Student: The target is the ABC-type transport auxiliary lipoprotein component domain-containing protein from Alcaligenaceae.

Target sequence: MGNAPFGVQISSPQIPESVDRPQLMVRNPAEPQVMYALNAARWAGSLSDEIGQSLSFYLAARLGALNVQNLPVVSGVLPVWAVQVNVQQFDLMPGNSATLDVVWTLKPPSGTRASWICQTRVSVPVMQKDAASVVNGQQQAIRLLANEMAQKINPGVVAADKMVQASVQTRACRQS

Starting minibinder: MSDDDDLEEIDVDVDPDATDDEIFAEAVRRARASPSPAHRRLFYTDRGSYLVVSPRDDEGAPGLRVVIPFDRRR

All structures and outcomes here are computed predictions, and real binding may differ.

Would G63Y make the binder better?

Tutor: Probably not; it looks worse. The binder's loop residue G63 lies lightly against target E50, S54 and Q139, and with tyrosine there, no reliable bound arrangement emerges. The loop may need glycine's small size or flexibility, so G63 stays.

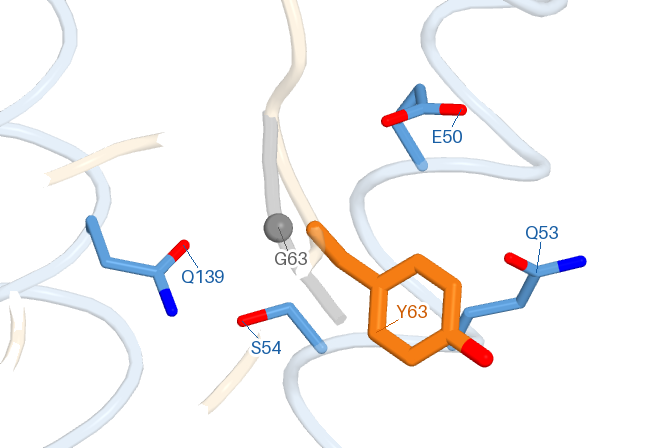
G63Y near target E50, Q53, S54 and Q139, with the old side chain in gray, the new one in orange and target residues in blue. In every panel, a dashed line is a polar contact in that particular model; the text goes by what most predictions agree on, which may be fewer bonds.

Student: True or false: F24V would cost the binder some of its binding.

Tutor: False; predicted binding is retained. In the binder's first helix, F24 rests against target R42, which the smaller valine only grazes. That packing seems dispensable, but removing it brings no advantage, so F24 stays.

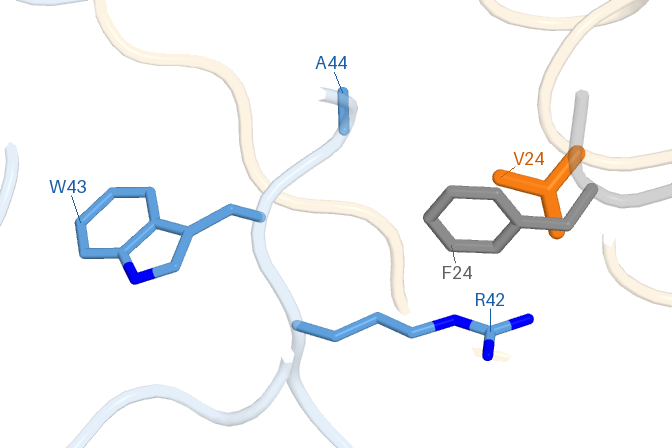
F24V beside target R42, W43 and A44.

Student: Does R32N make this a weaker binder?

Tutor: No, it is predicted to be a stronger one. This first-helix position gives up a salt bridge to target E50, and asparagine makes no lasting contact. Elsewhere, binder P62 gains a backbone hydrogen bond to target Q139, and binder L64 and R65 settle against target F90 and A44, respectively, while binder R56 loses its backbone bond to target N136. The benefit may come from a better seated loop. R32N is carried forward.

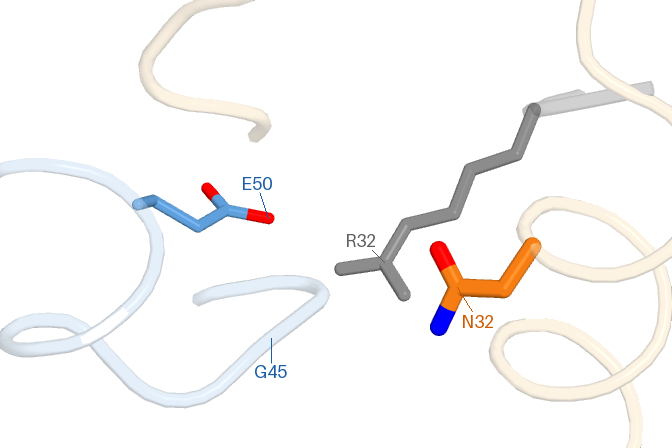
R32N with target G45 and E50.

Student: Does R65P compromise recognition of the target?

Tutor: Yes, severely in the prediction, which finds no dependable complex. The binder's loop residue R65 hydrogen-bonds through its backbone to target A44 and E50, and forms a salt bridge with E50. Proline lacks an amide hydrogen and restricts the backbone, which probably disrupts that pairing. It is dropped.

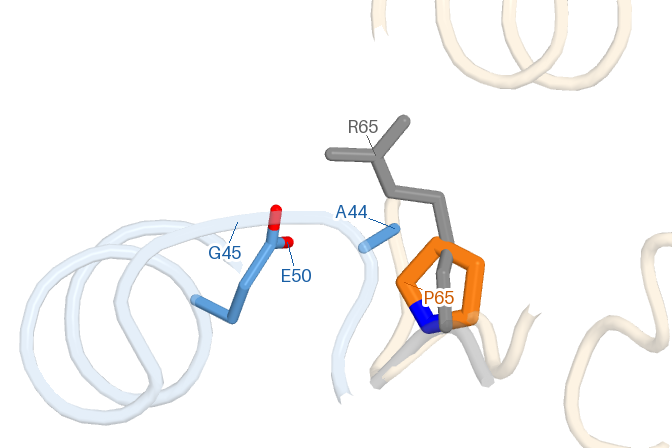
R65P with target A44, G45 and E50.

Student: Would D58A, E59V and I68V together improve the binder?

Tutor: Probably not; they look worse than the best design so far. Binder loop residues D58 and E59 lose their salt bridges to target R143, and E59 also loses its bridge to target R62. The new V59 leans on target F57, and V68, in the binder's strand, on target A41. Those nonpolar contacts may not repay the lost charge pairing, though no mutation is isolated. None is kept.

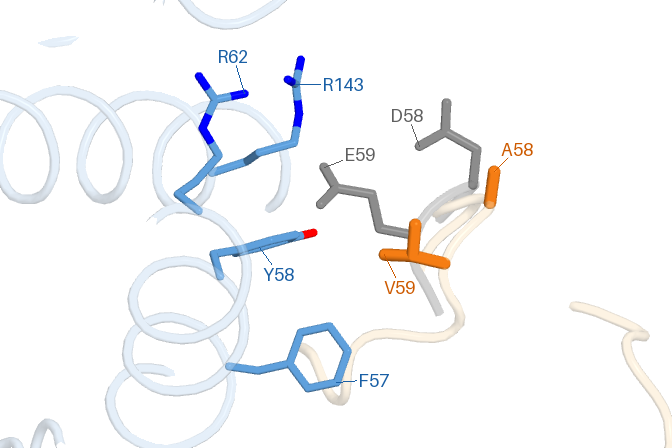
E59V and D58A near target F57, Y58, R62 and R143.

Student: True or false: S34A would cost some binding.

Tutor: False; binding is expected to hold. Neither serine nor alanine at this binder loop position makes a persistent target contact, so the hydroxyl seems to matter little. S34 stays.

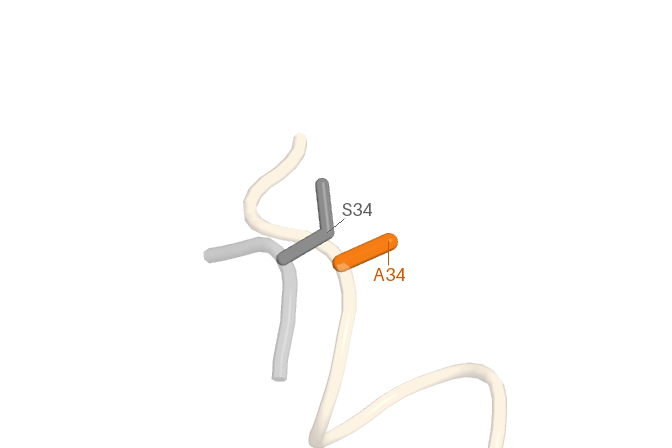
S34A, with no target residue near enough to draw.

Student: Do F24V, G60Y and L64A weaken the binder?

Tutor: Yes, it is predicted to be far weaker, with no convincing placement on the target. The binder's loop residue L64 normally nestles among target F90, V135 and I142, a hydrophobic patch that alanine would struggle to fill. Tyrosine also adds bulk where binder G60 just brushes target F57. F24V alone is tolerated in the earlier step, so suspicion falls on the loop mutations, without separating them. The set is discarded.

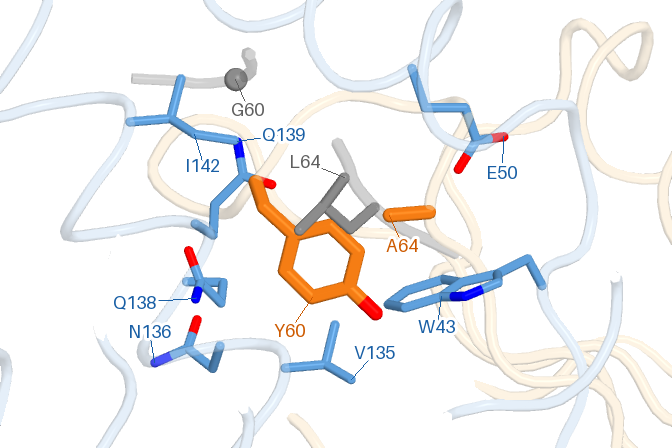
L64A and G60Y, with the variant laid onto the earlier design's pose, near target W43, V135, Q139 and I142.

Student: Do E59S, L64Y and V67A compromise recognition?

Tutor: Yes, modelled recognition is far worse, and the binder has no clear docking position. Serine removes the charge that binder E59 offers target R62 and R143. Tyrosine may be too large for the leucine's site, and alanine trims binder V67, a strand residue lying against target A44. Any of these could contribute, and none goes forward.

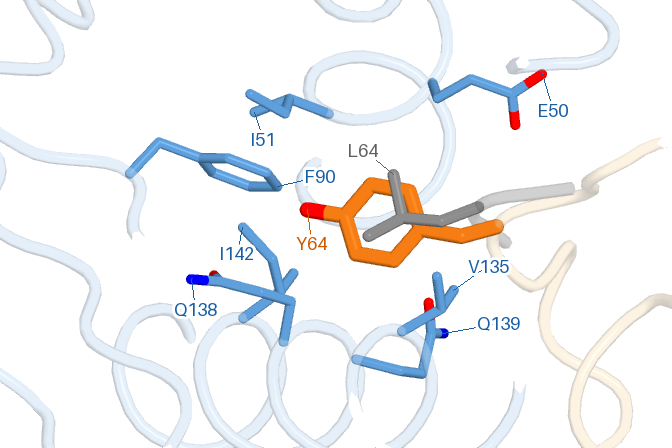
L64Y among target E50, I51, F90, V135 and I142.

Student: Does V66Q make it a weaker binder?

Tutor: No, predicted binding is about the same. In the binder's strand, V66 touches target L24, A41, W43 and V135, while glutamine keeps only L24 and V135. Meanwhile, binder L64 picks up target W43 and binder R56 regains its bond to target N136, perhaps compensating. The mutation is not adopted.

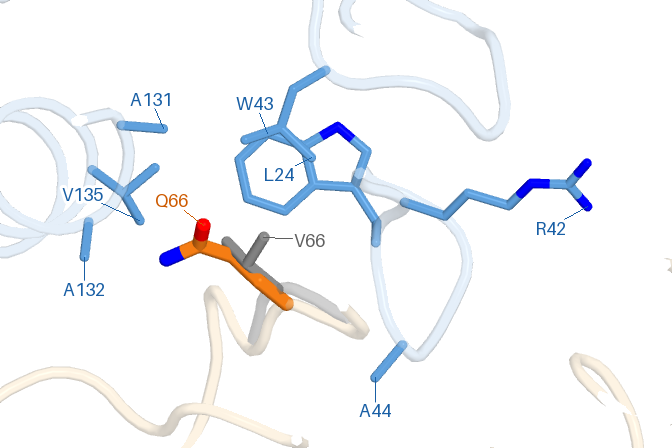
V66Q with target L24, W43, A131, A132 and V135.

Student: Would V66F, I68E and P69Y make the binder better?

Tutor: Probably, yes. Along the binder's strand, F66 retains target L24, W43 and V135, leaves A41 and reaches A131 and A132. Binder Y69 forms a backbone hydrogen bond with target A40, where proline only rests against it, and E68 makes just glancing contact. Binder F24 also gains target A40, while V67 loses its packing against target A44. Fuller hydrophobic packing and longer strand pairing are plausible reasons, but the credit belongs to the group, which joins R32N in the best design so far.

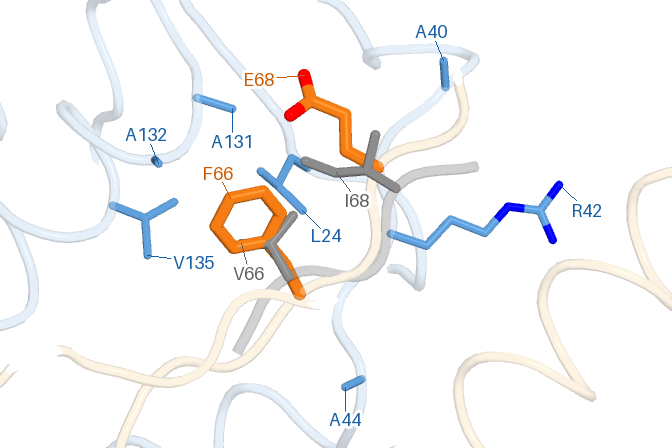
V66F and I68E near target L24, A40, A131, A132 and V135.

Student: True or false: F24A would cost this design some binding.

Tutor: False; computed binding is retained. Alanine gives up the ring's contacts with target A40 and R42 and makes no steady replacement. As with valine, this suggests that the helix does not need a large side chain here. With nothing gained, F24 remains.

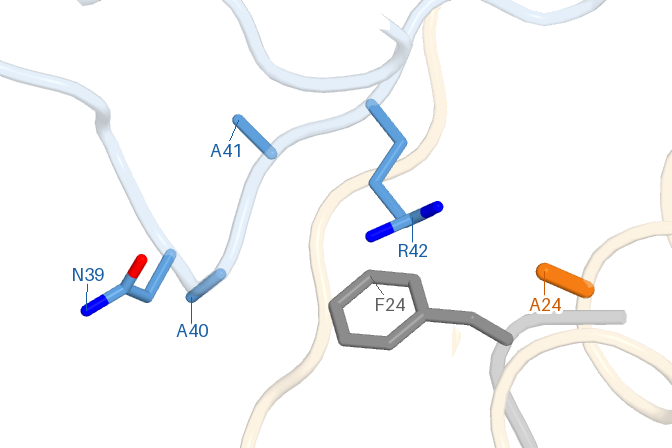
F24A beside target N39, A40, A41 and R42.

Student: Does G60F weaken binding?

Tutor: Yes, in the prediction. Binder G60 skims target F57, but phenylalanine finds no stable partner. The salt bridges from binder D58 to target R143 and from binder E59 to target R62 disappear, as does binder F24's contact with target A40. Glycine may permit a loop shape that positions the neighbouring acids, and it is retained.

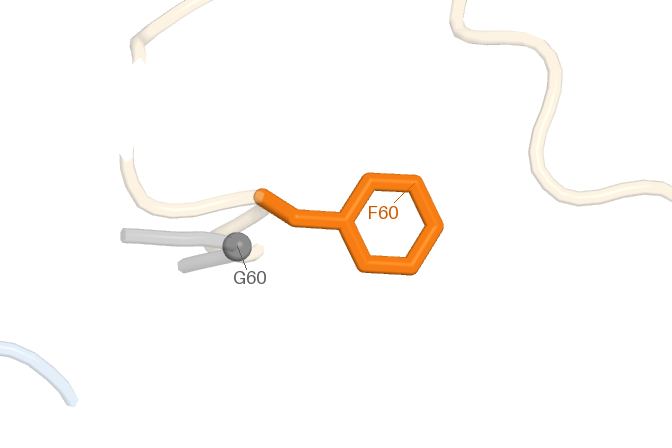
G60F, with no target residue within drawing range.

Student: Does D21L compromise recognition?

Tutor: Yes, recognition is expected to suffer. D21, in the binder's first helix, forms a salt bridge with target R42. Leucine has no charge and hardly reaches that arginine, and binder F24 loses target A40 too. Since F24A is tolerated, the missing salt bridge is the likelier cause. D21 stays.

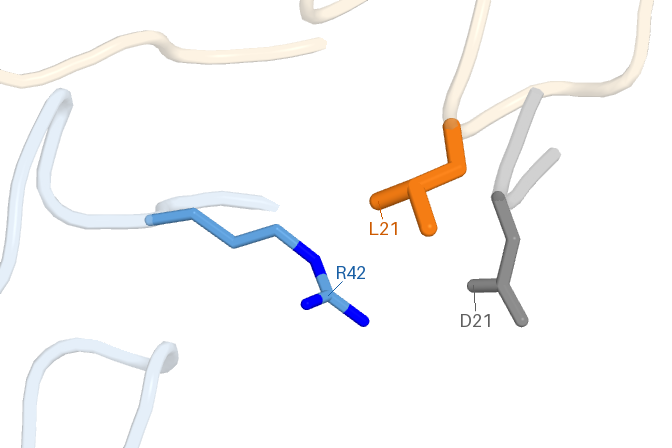
D21L beside target R42.

Student: Would P62L, L64K and V67R improve the design?

Tutor: Probably not; it looks far worse, with no trustworthy bound structure. Binder P62 normally sits against target Q53 and F57, and its ring may help shape the loop. Lysine puts a charge into L64's largely hydrophobic site, while arginine at binder position 67 could be repelled by target R42, its backbone partner. These effects cannot be separated, and all three mutations are dropped.

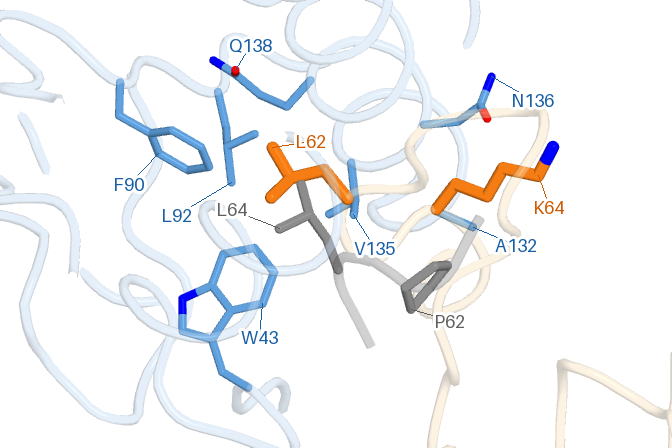
P62L and L64K, with the variant laid onto the earlier design's pose, near target W43, F90, V135 and Q138.

Student: True or false: R65M would cost the binder some binding.

Tutor: False; it is predicted to gain binding. Methionine loses the salt bridge to target E50 but preserves the backbone bonds to A44 and E50 and the packing against A44. Binder F24 shifts from target A40 to A44, and binder R56 recovers its bond to target N136. A flexible, uncharged chain apparently suits this spot beside a small nonpolar residue. R65M enters the best design so far.

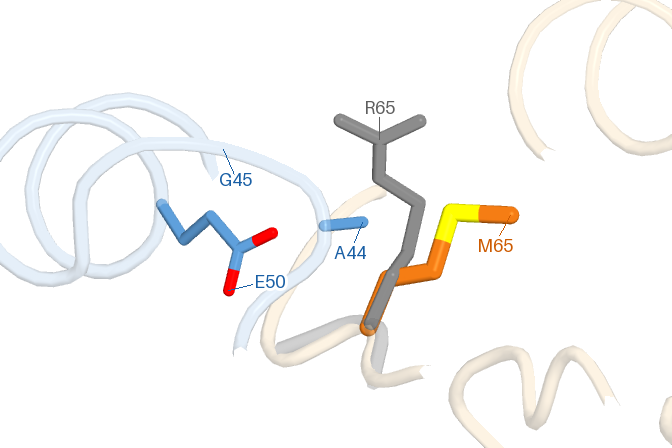
R65M with target A44, G45 and E50.

Student: Do E59M, P62Q and V67L make it a weaker binder?

Tutor: Yes, modelled binding is weaker. Binder M59 still lies against target Y58 and R143 but cannot form salt bridges. Binder Q62 loses proline's snug fit against target Q53 and F57 and the backbone bond to S54, whereas binder L67 keeps its pairing with target R42. Binder L64 also shifts, losing target F90 and trading its backbone bond from Q139 to E50. Lost charge pairing and a displaced loop could both matter. None is kept.

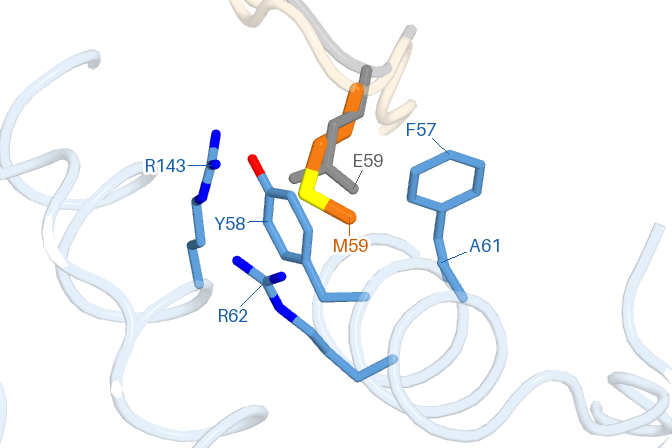
E59M near target F57, Y58, R62 and R143.

Student: Does D57K compromise recognition?

Tutor: No, predicted recognition is essentially unaffected. The binder's loop residue D57 hydrogen-bonds to target Y58 and pairs with R143, while lysine holds no steady contact. Binder D58 loses its bridge to R143 as well. These losses don't explain the tolerance, although binder E59's surviving salt bridges may suffice. D57 stays.

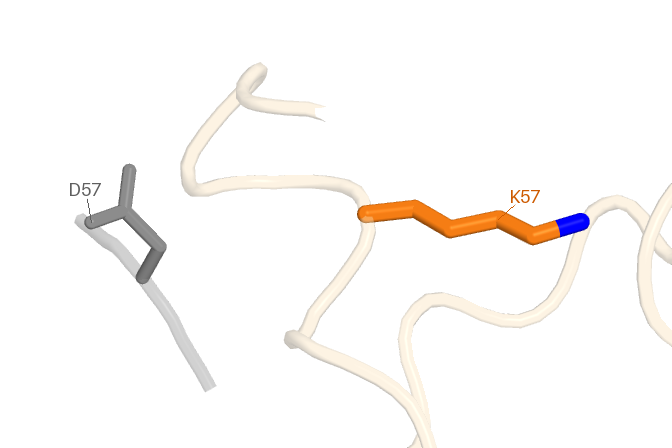
D57K, with the old binder laid onto the new pose and no target residue close enough to show.

Student: Would M65I make the binder better?

Tutor: Probably not; it looks far worse. Isoleucine makes the same contacts with target A44 and E50, and only binder F24's packing against A44 is lost, so the contacts don't account for so large a drop. Branching close to the backbone may strain the loop in a way that arginine and methionine avoid. M65 stays.

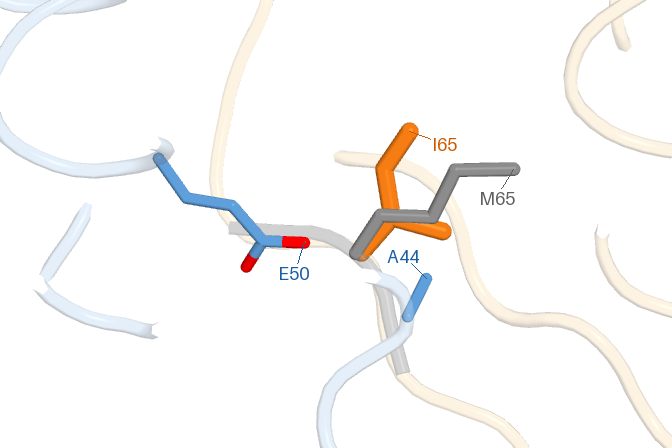
M65I with target A44 and E50.

Student: Which design is best overall?

Tutor: The one carrying R32N, R65M, V66F, I68E and P69Y. It is predicted to be far better than the start, with a confidently modelled interface.

Its sequence: MSDDDDLEEIDVDVDPDATDDEIFAEAVRRANASPSPAHRRLFYTDRGSYLVVSPRDDEGAPGLMFVEYFDRRR

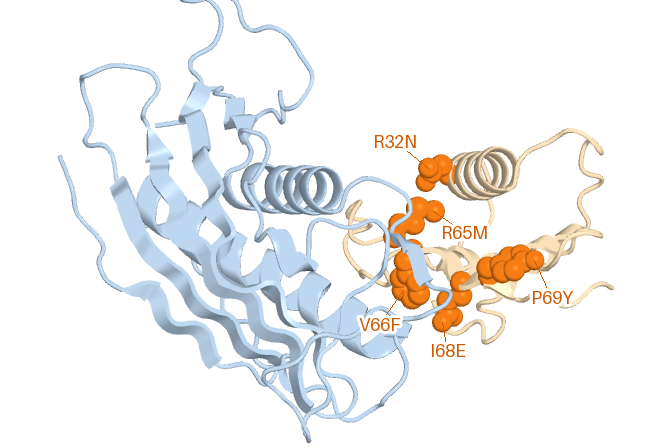
The whole final complex, with the target pale blue, the binder pale orange and side chains that differ from the start as orange spheres.

Student: What does this target want from a binder?

Tutor: The predictions favor a loop and strand that combine hydrophobic packing with backbone pairing. Binder L64 sits among target W43, F90, V135 and I142, and binder F66 spreads across target L24, A131 and A132, though the evidence for preferring each comes from combined mutations. Binder positions 65, 67 and 69 pair with the backbones of target A44, R42 and A40. Methionine does best among the residues tried at 65, and 69 probably benefits from a free backbone amide.

Around that core, they favor acids at binder 21, facing target R42, and probably at 59, facing target R62 and R143, with binder P62 against target F57. Not every salt bridge helps: the design improves with neutral residues replacing the binder arginines that pair with target E50. Binder positions 24, 34 and 57 tolerate the substitutions tried.

The predictions argue against aromatic bulk at binder G60 and G63, and against proline or isoleucine at 65. Replacing L64 also looks risky, since every combination that does so fares far worse.